The binder covered a largely nonpolar surface of a DUF177 domain-containing protein from a Verrucomicrobiota bacterium. This surface comprised a helix bearing acidic and aliphatic side chains, the loops around it, and a short helical segment near the C terminus. All structures and outcomes below were computed, and binding was never measured.

Target sequence: MKIQVNQIPPEGAAFEGKEKKDILELNEPGIRPVDTLSYDLFAQLDNQSLLVRGSLSLTVELDCVSCLRPFLYPLVVRDFTVQAPVGPNDNVDLTEFMREDIVLALPAHPRCDWDESRVCPGPKIVKTEDVPAPPNAWAALDELNLRKNN

Starting binder, a 66-residue minibinder: NLIIIIIRKILYILYYLRIELKEEIKKIKVNSPKSFNEERSLKKKLLSIMYFMFDLIYILKIIIKQ

Predicted structure:
Amino acid sequence: MKIQVNQIPPEGAAFEGKEKKDILELNEPGIRPVDTLSYDLFAQLDNQSLLVRGSLSLTVELDCVSCLRPFLYPLVVRDFTVQAPVGPNDNVDLTEFMREDIVLALPAHPRCDWDESRVCPGPKIVKTEDVPAPPNAWAALDELNLRKNN
Amino acid sequence: NLIIIIIRKILYILYYLRIELKEEIKKIKVNSPKSFNEERSLKKKLLSIMYFMFDLIYILKIIIKQ
């Protein structure tokens, strides 16, 4: 999604609407956008930089970490914030920033019973507050990342 | 079923690593180019973890479906 700087008055401008999910360029089999991306943004110019703030929302289909069944998750990013330099054609492309914040807002432990509307038939995971964090989680990750440069 | 157990242990580790990284990002006060780059670096690491977690869940789905 590109913003033309010449459309922004000194007091700033609101940008509201819907875009096709394809604008996010998400090509992950485990993260499946279902509907349109809704955005409600406010853009301001500041010394040849564009400052954008607002919210994003979309419904995504995820796989439950326990039972592995697909489920729908209504994702909301309430604190979307971008400060970016104005490009050579007086525009700023927000696509990468939108994709990043959407992925970062996804649940770390996706469960089909997130809203308690159904019972998950998969293995129960003990409450994370009662299970101690694995010692040396970074060292365990480094061993897994030995093949990162493929 | 050893492969499934290993993958679920990895998912458990990644869940805690995600929490730890989010806490570290919250501690950064972005007020300089150096602190901005530090925040971006941590966000890129967190993105890699998120993609890997969802890839592993999808792999479990394939393995168990067979």

The binder's first helix lay against target A108, H109 and residues between V131 and L144. Its second ran from target E96 and E100, across V103, L104 and L106, to P29 and L68. All mutations were in the binder. Each variant was compared with its parent, the best design up to that point, and its mutations were carried forward only where stated.

## Variant 1

With L17F/Y51F in place, the target was predicted to be engaged far less well than by the parent. In the first helix, L17 had touched target W138 and L141, but the bulkier F17 kept only W138. In the second, removing the hydroxyl of Y51 exchanged target I31 for R99, while E28 and V103 stayed in contact. Binder Y12 also lost its hydrogen bond to the target P132 backbone. Either mutation could have been responsible.

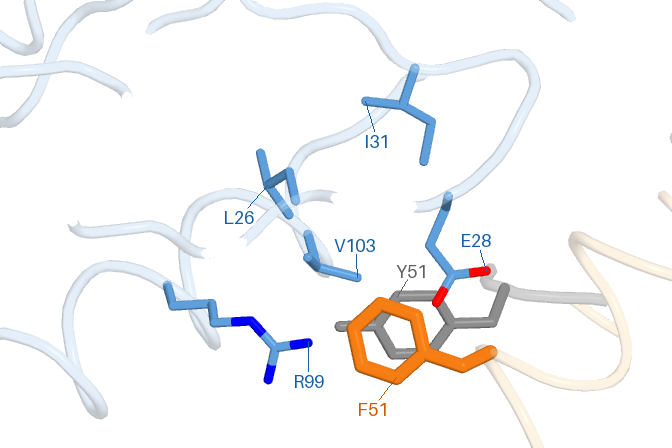
Y51F beside target L26, E28, I31, R99 and V103, with the old side chain gray, the new one orange and target residues blue. In every panel, a dashed line is a polar contact in that particular model; only those that persist from model to model count as bonds in the text.

## Variant 2

When D55Y/I64K was made, predicted recognition of the target continued essentially unaltered. Y55 removed a negative charge near target E28 but only grazed P29. Near the binder's C terminus, K64 rested on target L68 as isoleucine had, plausibly through its methylene groups.

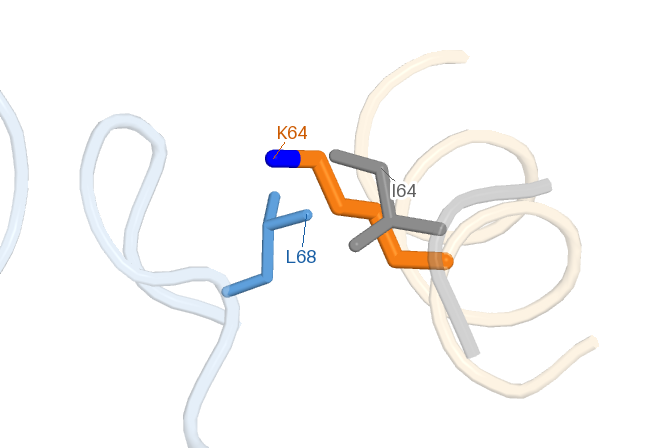
I64K beside target L68.

## Variant 3

For P33M/R40Q, the modelled affinity was neither raised nor lowered. Position 33, at the start of the second helix, made no lasting target contact with either side chain. Neutral Q40 gave up the salt bridge from R40 to target E100, which therefore seemed dispensable in this parent.

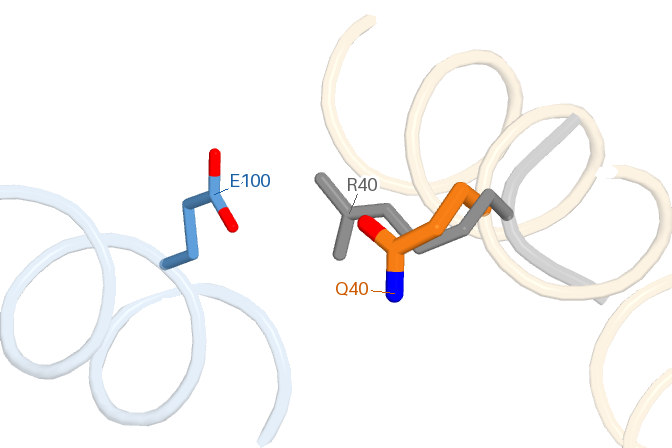
R40Q beside target E100.

## Variant 4

Introducing Y15M/L60F lowered predicted binding. The ring of Y15 had lain on target A108 and H109, whereas the flexible M15 touched H109 and T128. F60 retained the contact of leucine with target L68, but neighbouring binder K61 no longer packed against target D63. The cost could not be assigned to one site.

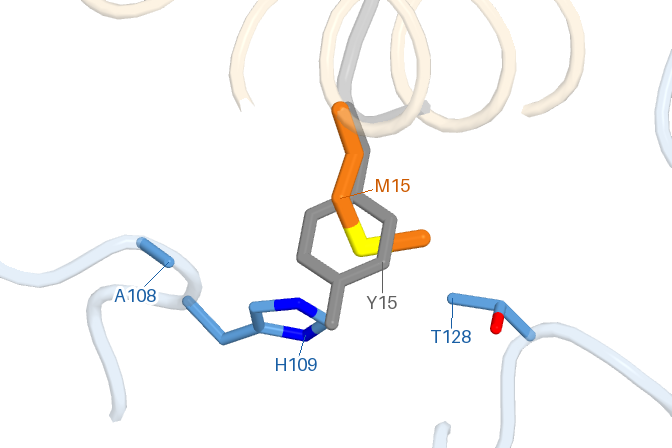
Y15M beside target A108, H109 and T128.

## Variant 5

L17R/Y58N gave a much worse predicted binder. No reliable complex was obtained, so the new contacts were unknown. In the parent, L17 had met target W138 and L141, and Y58 had covered target P29. A charge at the first nonpolar site and the loss of a ring at the second were both plausible liabilities.

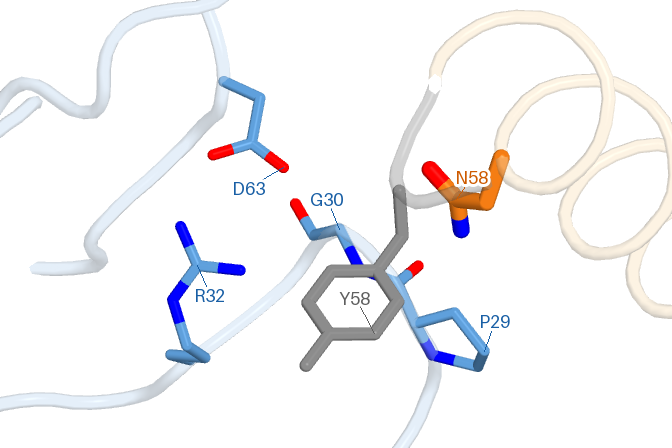
Y58N with target P29, G30, R32 and D63.

## Variant 6

The Y12E/E20D mutant was classified as neutral for predicted affinity. Y12 had packed against target V131 and P134 and hydrogen-bonded to the P132 backbone, and E12 replaced none of this. Shortening E20 removed only a glancing contact with target W138. Neither first-helix side chain appeared essential.

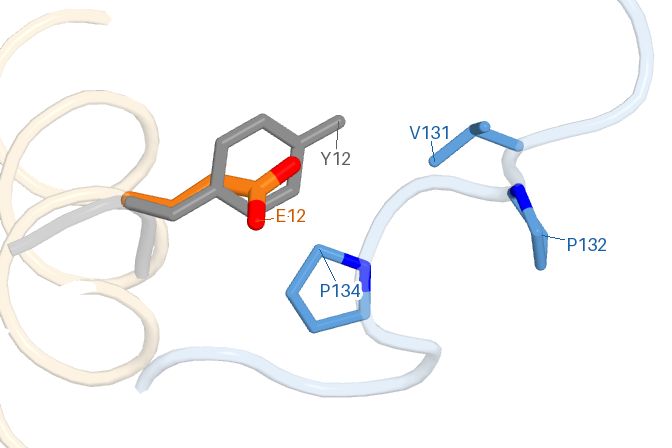
Y12E beside target V131, P132 and P134.

## Variant 7

With L47Y/D55N in place, modelled engagement was far weaker than in the parent. L47, midway along the second helix, had sat against target E100, V103 and L104, but Y47 kept only V103. N55 merely brushed target E28 and P29. Binder L17 also lost target L141, and binder Y51 lost target I31. Since variant 2 had tolerated removing the charge at 55, an oversized ring at 47 was the likelier cause.

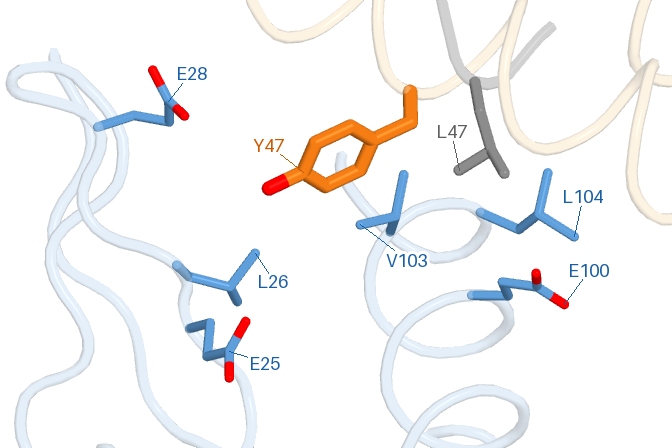
L47Y beside target E28, E100, V103 and L104.

## Variant 8

Making L17I/I64Q left predicted recognition about the same. I17 preserved the contacts with target W138 and L141 and added A137, while Q64 still lay on target L68. Alongside the phenylalanine and arginine variants, this suggested that a leucine-sized aliphatic group suited position 17.

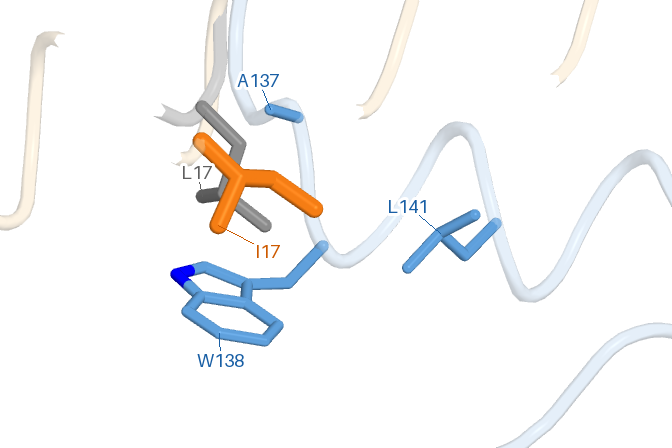
L17I beside target A137, W138 and L141.

## Variant 9

For K43M/I57V, the computed affinity was sharply lowered. The binder could not be placed with confidence. K43 had lain along target L104, and I57 against target D63, V65 and P110. Losing a charge at one site or a methyl group at the other may have mattered, but the parent's contacts did not explain so large a drop.

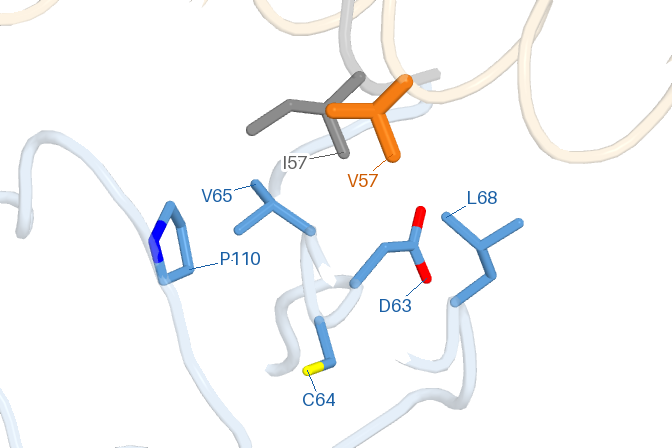
I57V with target D63, V65 and P110.

## Variant 10

Introducing Y12E/I57H raised predicted binding, and this variant became the parent. E12 again shed the tyrosine's contacts. H57 kept target V65, left D63 and P110, and hydrogen-bonded to the target A108 backbone, which isoleucine's side chain cannot do. Elsewhere, binder K65 reached target L68, while binder R8 lost its hydrogen bonds to the target V65 and S66 backbone. Because Y12E had been neutral alongside E20D, histidine was the more probable source of the gain.

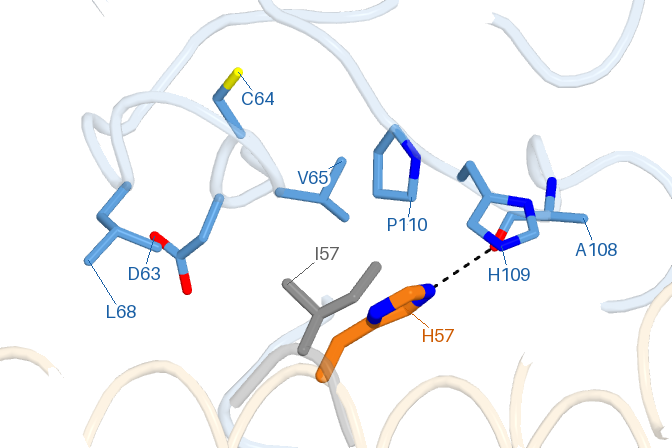
I57H beside target D63, V65, A108 and P110.

## Variant 11

F36V/L46E yielded a worse predicted binder. In the new parent, F36, early in the second helix, packed against target V82, Q83 and F97; the smaller V36 touched T81 instead of F97. E46 stayed on target L104 but brought a carboxylate to a nonpolar contact. Binder R40, Y51 and F54 lost target E96, V103 and P110, respectively, suggesting a shift of the helix.

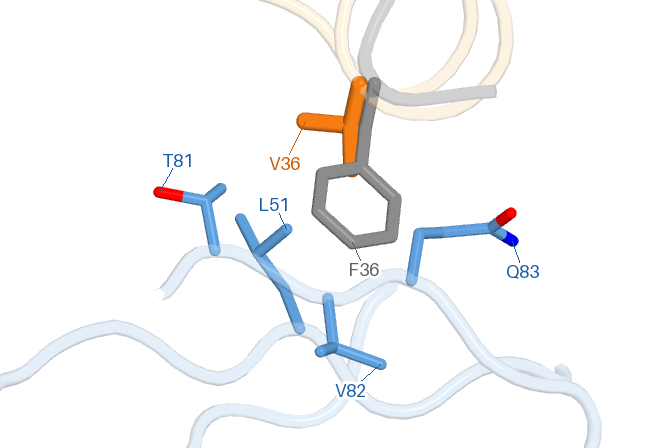
F36V beside target T81, V82 and Q83, with the old binder laid onto the new pose.

## Variant 12

The R40Y/L47Y mutant was classed as strongly affinity-reducing in the prediction. No dependable binding mode emerged. In this parent, R40 formed salt bridges with target E96 and E100 and packed against F97, while L47 sat on target E100, V103 and L104. The result echoed variant 7 in disfavoring tyrosine at 47, although losing the arginine may have contributed.

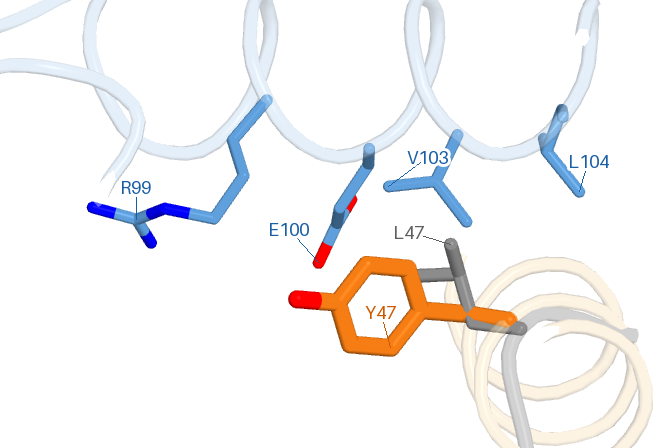
L47Y with target R99, E100, V103 and L104.

## Variant 13

With R40T/Y58H in place, predicted engagement fell far below the parent's. The short T40 made no persistent target contact, and binder K44 lost its salt bridge to target E96. H58 still touched target P29, with a smaller ring. R40 may have mattered more here than in variant 3, where it had a narrower role, but Y58H could equally have been the cause.

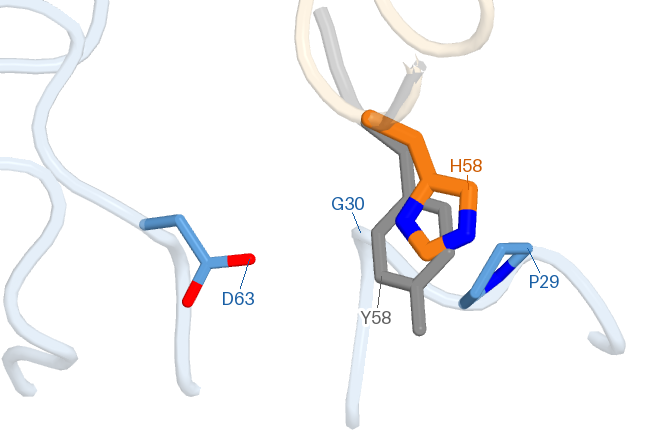
Y58H beside target P29, G30 and D63.

## Variant 14

When R18V/K44Y was made, recognition was predicted to deteriorate. V18 retained the arginine's packing on target A108. Y44 only skimmed target E96 and E100, with which lysine had formed salt bridges, and binder H57 lost its hydrogen bond to target A108. The missing charge pairing was a plausible cause, though it was not isolated.

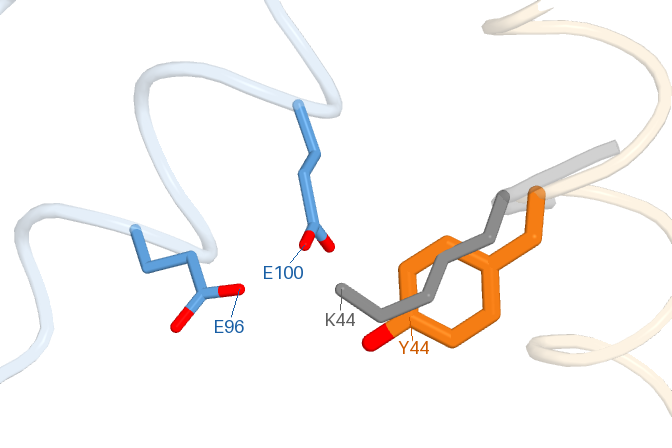
K44Y beside target E96 and E100.

## Variant 15

For Y15D/F54Y, the expected affinity stayed about level with the parent's. D15 gave up target A108 and T128 but hydrogen-bonded to the H109 side chain. Y54 kept the phenylalanine's packing on target I31, L106 and P110, and added a hydrogen bond to the P107 backbone. The new polar contacts may have offset the lost packing at 15.

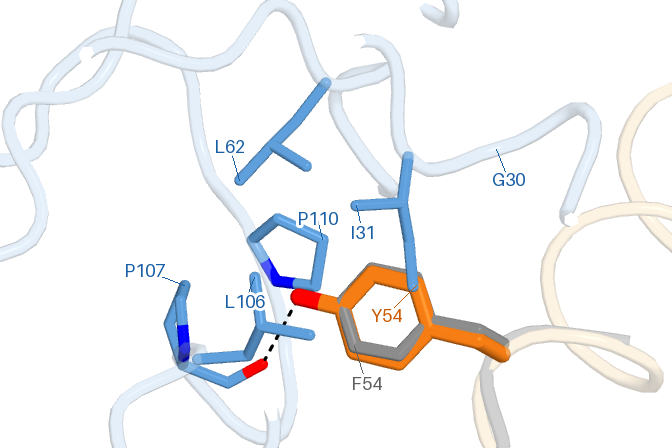
F54Y beside target I31, L106, P107 and P110.

## Variant 16

Introducing E20S/K44E lowered modelled binding. S20 remained, like glutamate, at the fringe of target A137 and W138. E44 reversed the charge facing target E96 and E100 and no longer held either. Together with variant 14, this pointed to a preference for positive charge at 44.

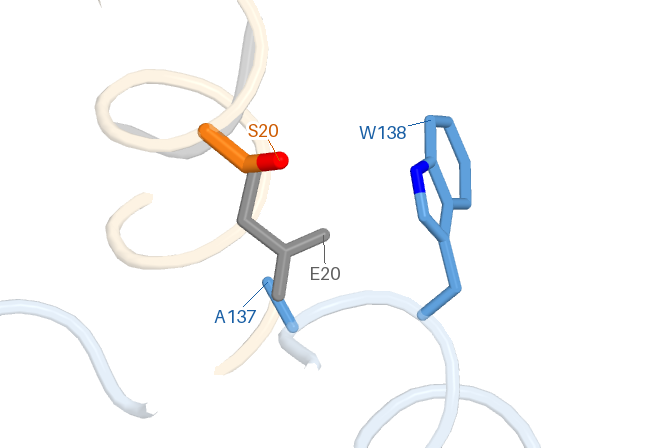
E20S beside target A137 and W138.

## Variant 17

M53I/I64L produced a better predicted binder, which became the parent. I53 packed on target A108 as methionine had, and L64 on target L68 as isoleucine had, so the contacts did not explain the gain. Isoleucine's lower flexibility relative to methionine, or leucine's high helix propensity, might have helped.

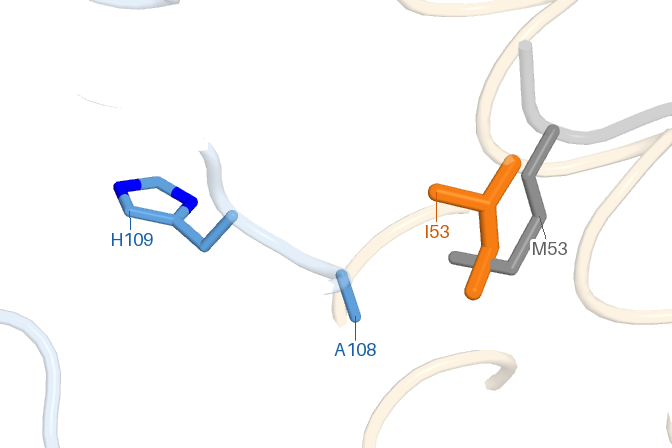
M53I beside target A108 and H109.

## Variant 18

The Y51S/D55E mutant was predicted to have reduced affinity. S51 hydrogen-bonded to target E28 but lost the ring's packing on E28 and V103, while E55 kept a like charge near E28. Binder F36 also lost target V82, and binder F54 lost target P110. The new hydrogen bond apparently did not compensate for the lost packing.

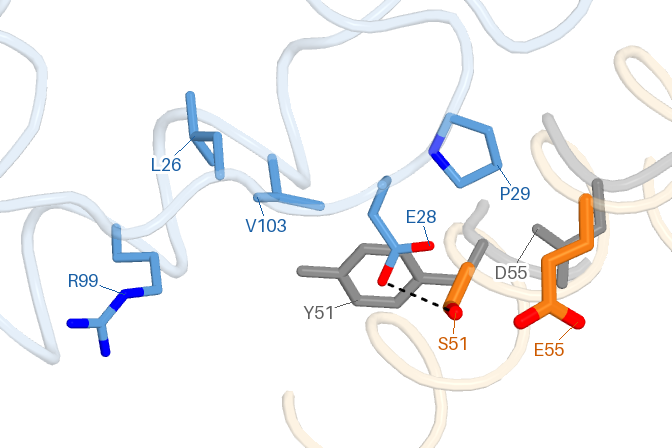
Y51S/D55E beside target L26, E28, P29, R99 and V103.

## Final design and interface preferences

The best design was variant 17, which carried Y12E/M53I/I57H/I64L. It was predicted to bind far better than the starting design, and its interface was modelled with confidence.

Final binder sequence: NLIIIIIRKILEILYYLRIELKEEIKKIKVNSPKSFNEERSLKKKLLSIMYFIFDLHYILKIILKQ

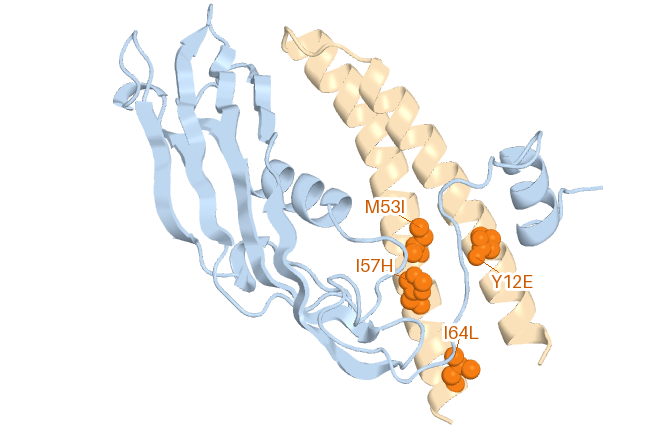
The final complex, with the target pale blue, the binder pale orange and side chains that differ from the start as orange spheres.

Because mutations came in pairs, preferences at single positions remained inferences. The predictions favored a nonpolar face along the binder's second helix: F36 on target V82 and F97, L46 and L47 on target L104, Y51 on target V103, phenylalanine or tyrosine at 54 on target I31, L106 and P110, and Y58 on target P29. They also favored I53 with L64, and histidine at 57 beside target V65, although its hydrogen bond to target A108 was not evident in the final model.

Positive charge was favored opposite the target's acidic helix, most consistently at binder K44, with R40 and K43 also forming salt bridges in the final complex. In the first helix, leucine or isoleucine suited position 17 against target W138. Binder positions 12, 20, 33, 55 and 64 accepted substitutions in at least one variant.

The predictions argued most clearly against tyrosine at binder position 47 and removal of the positive charge at 44. They also cautioned against phenylalanine or arginine at 17, acid at 46, valine at 57, and smaller side chains at 36, 51 or 58.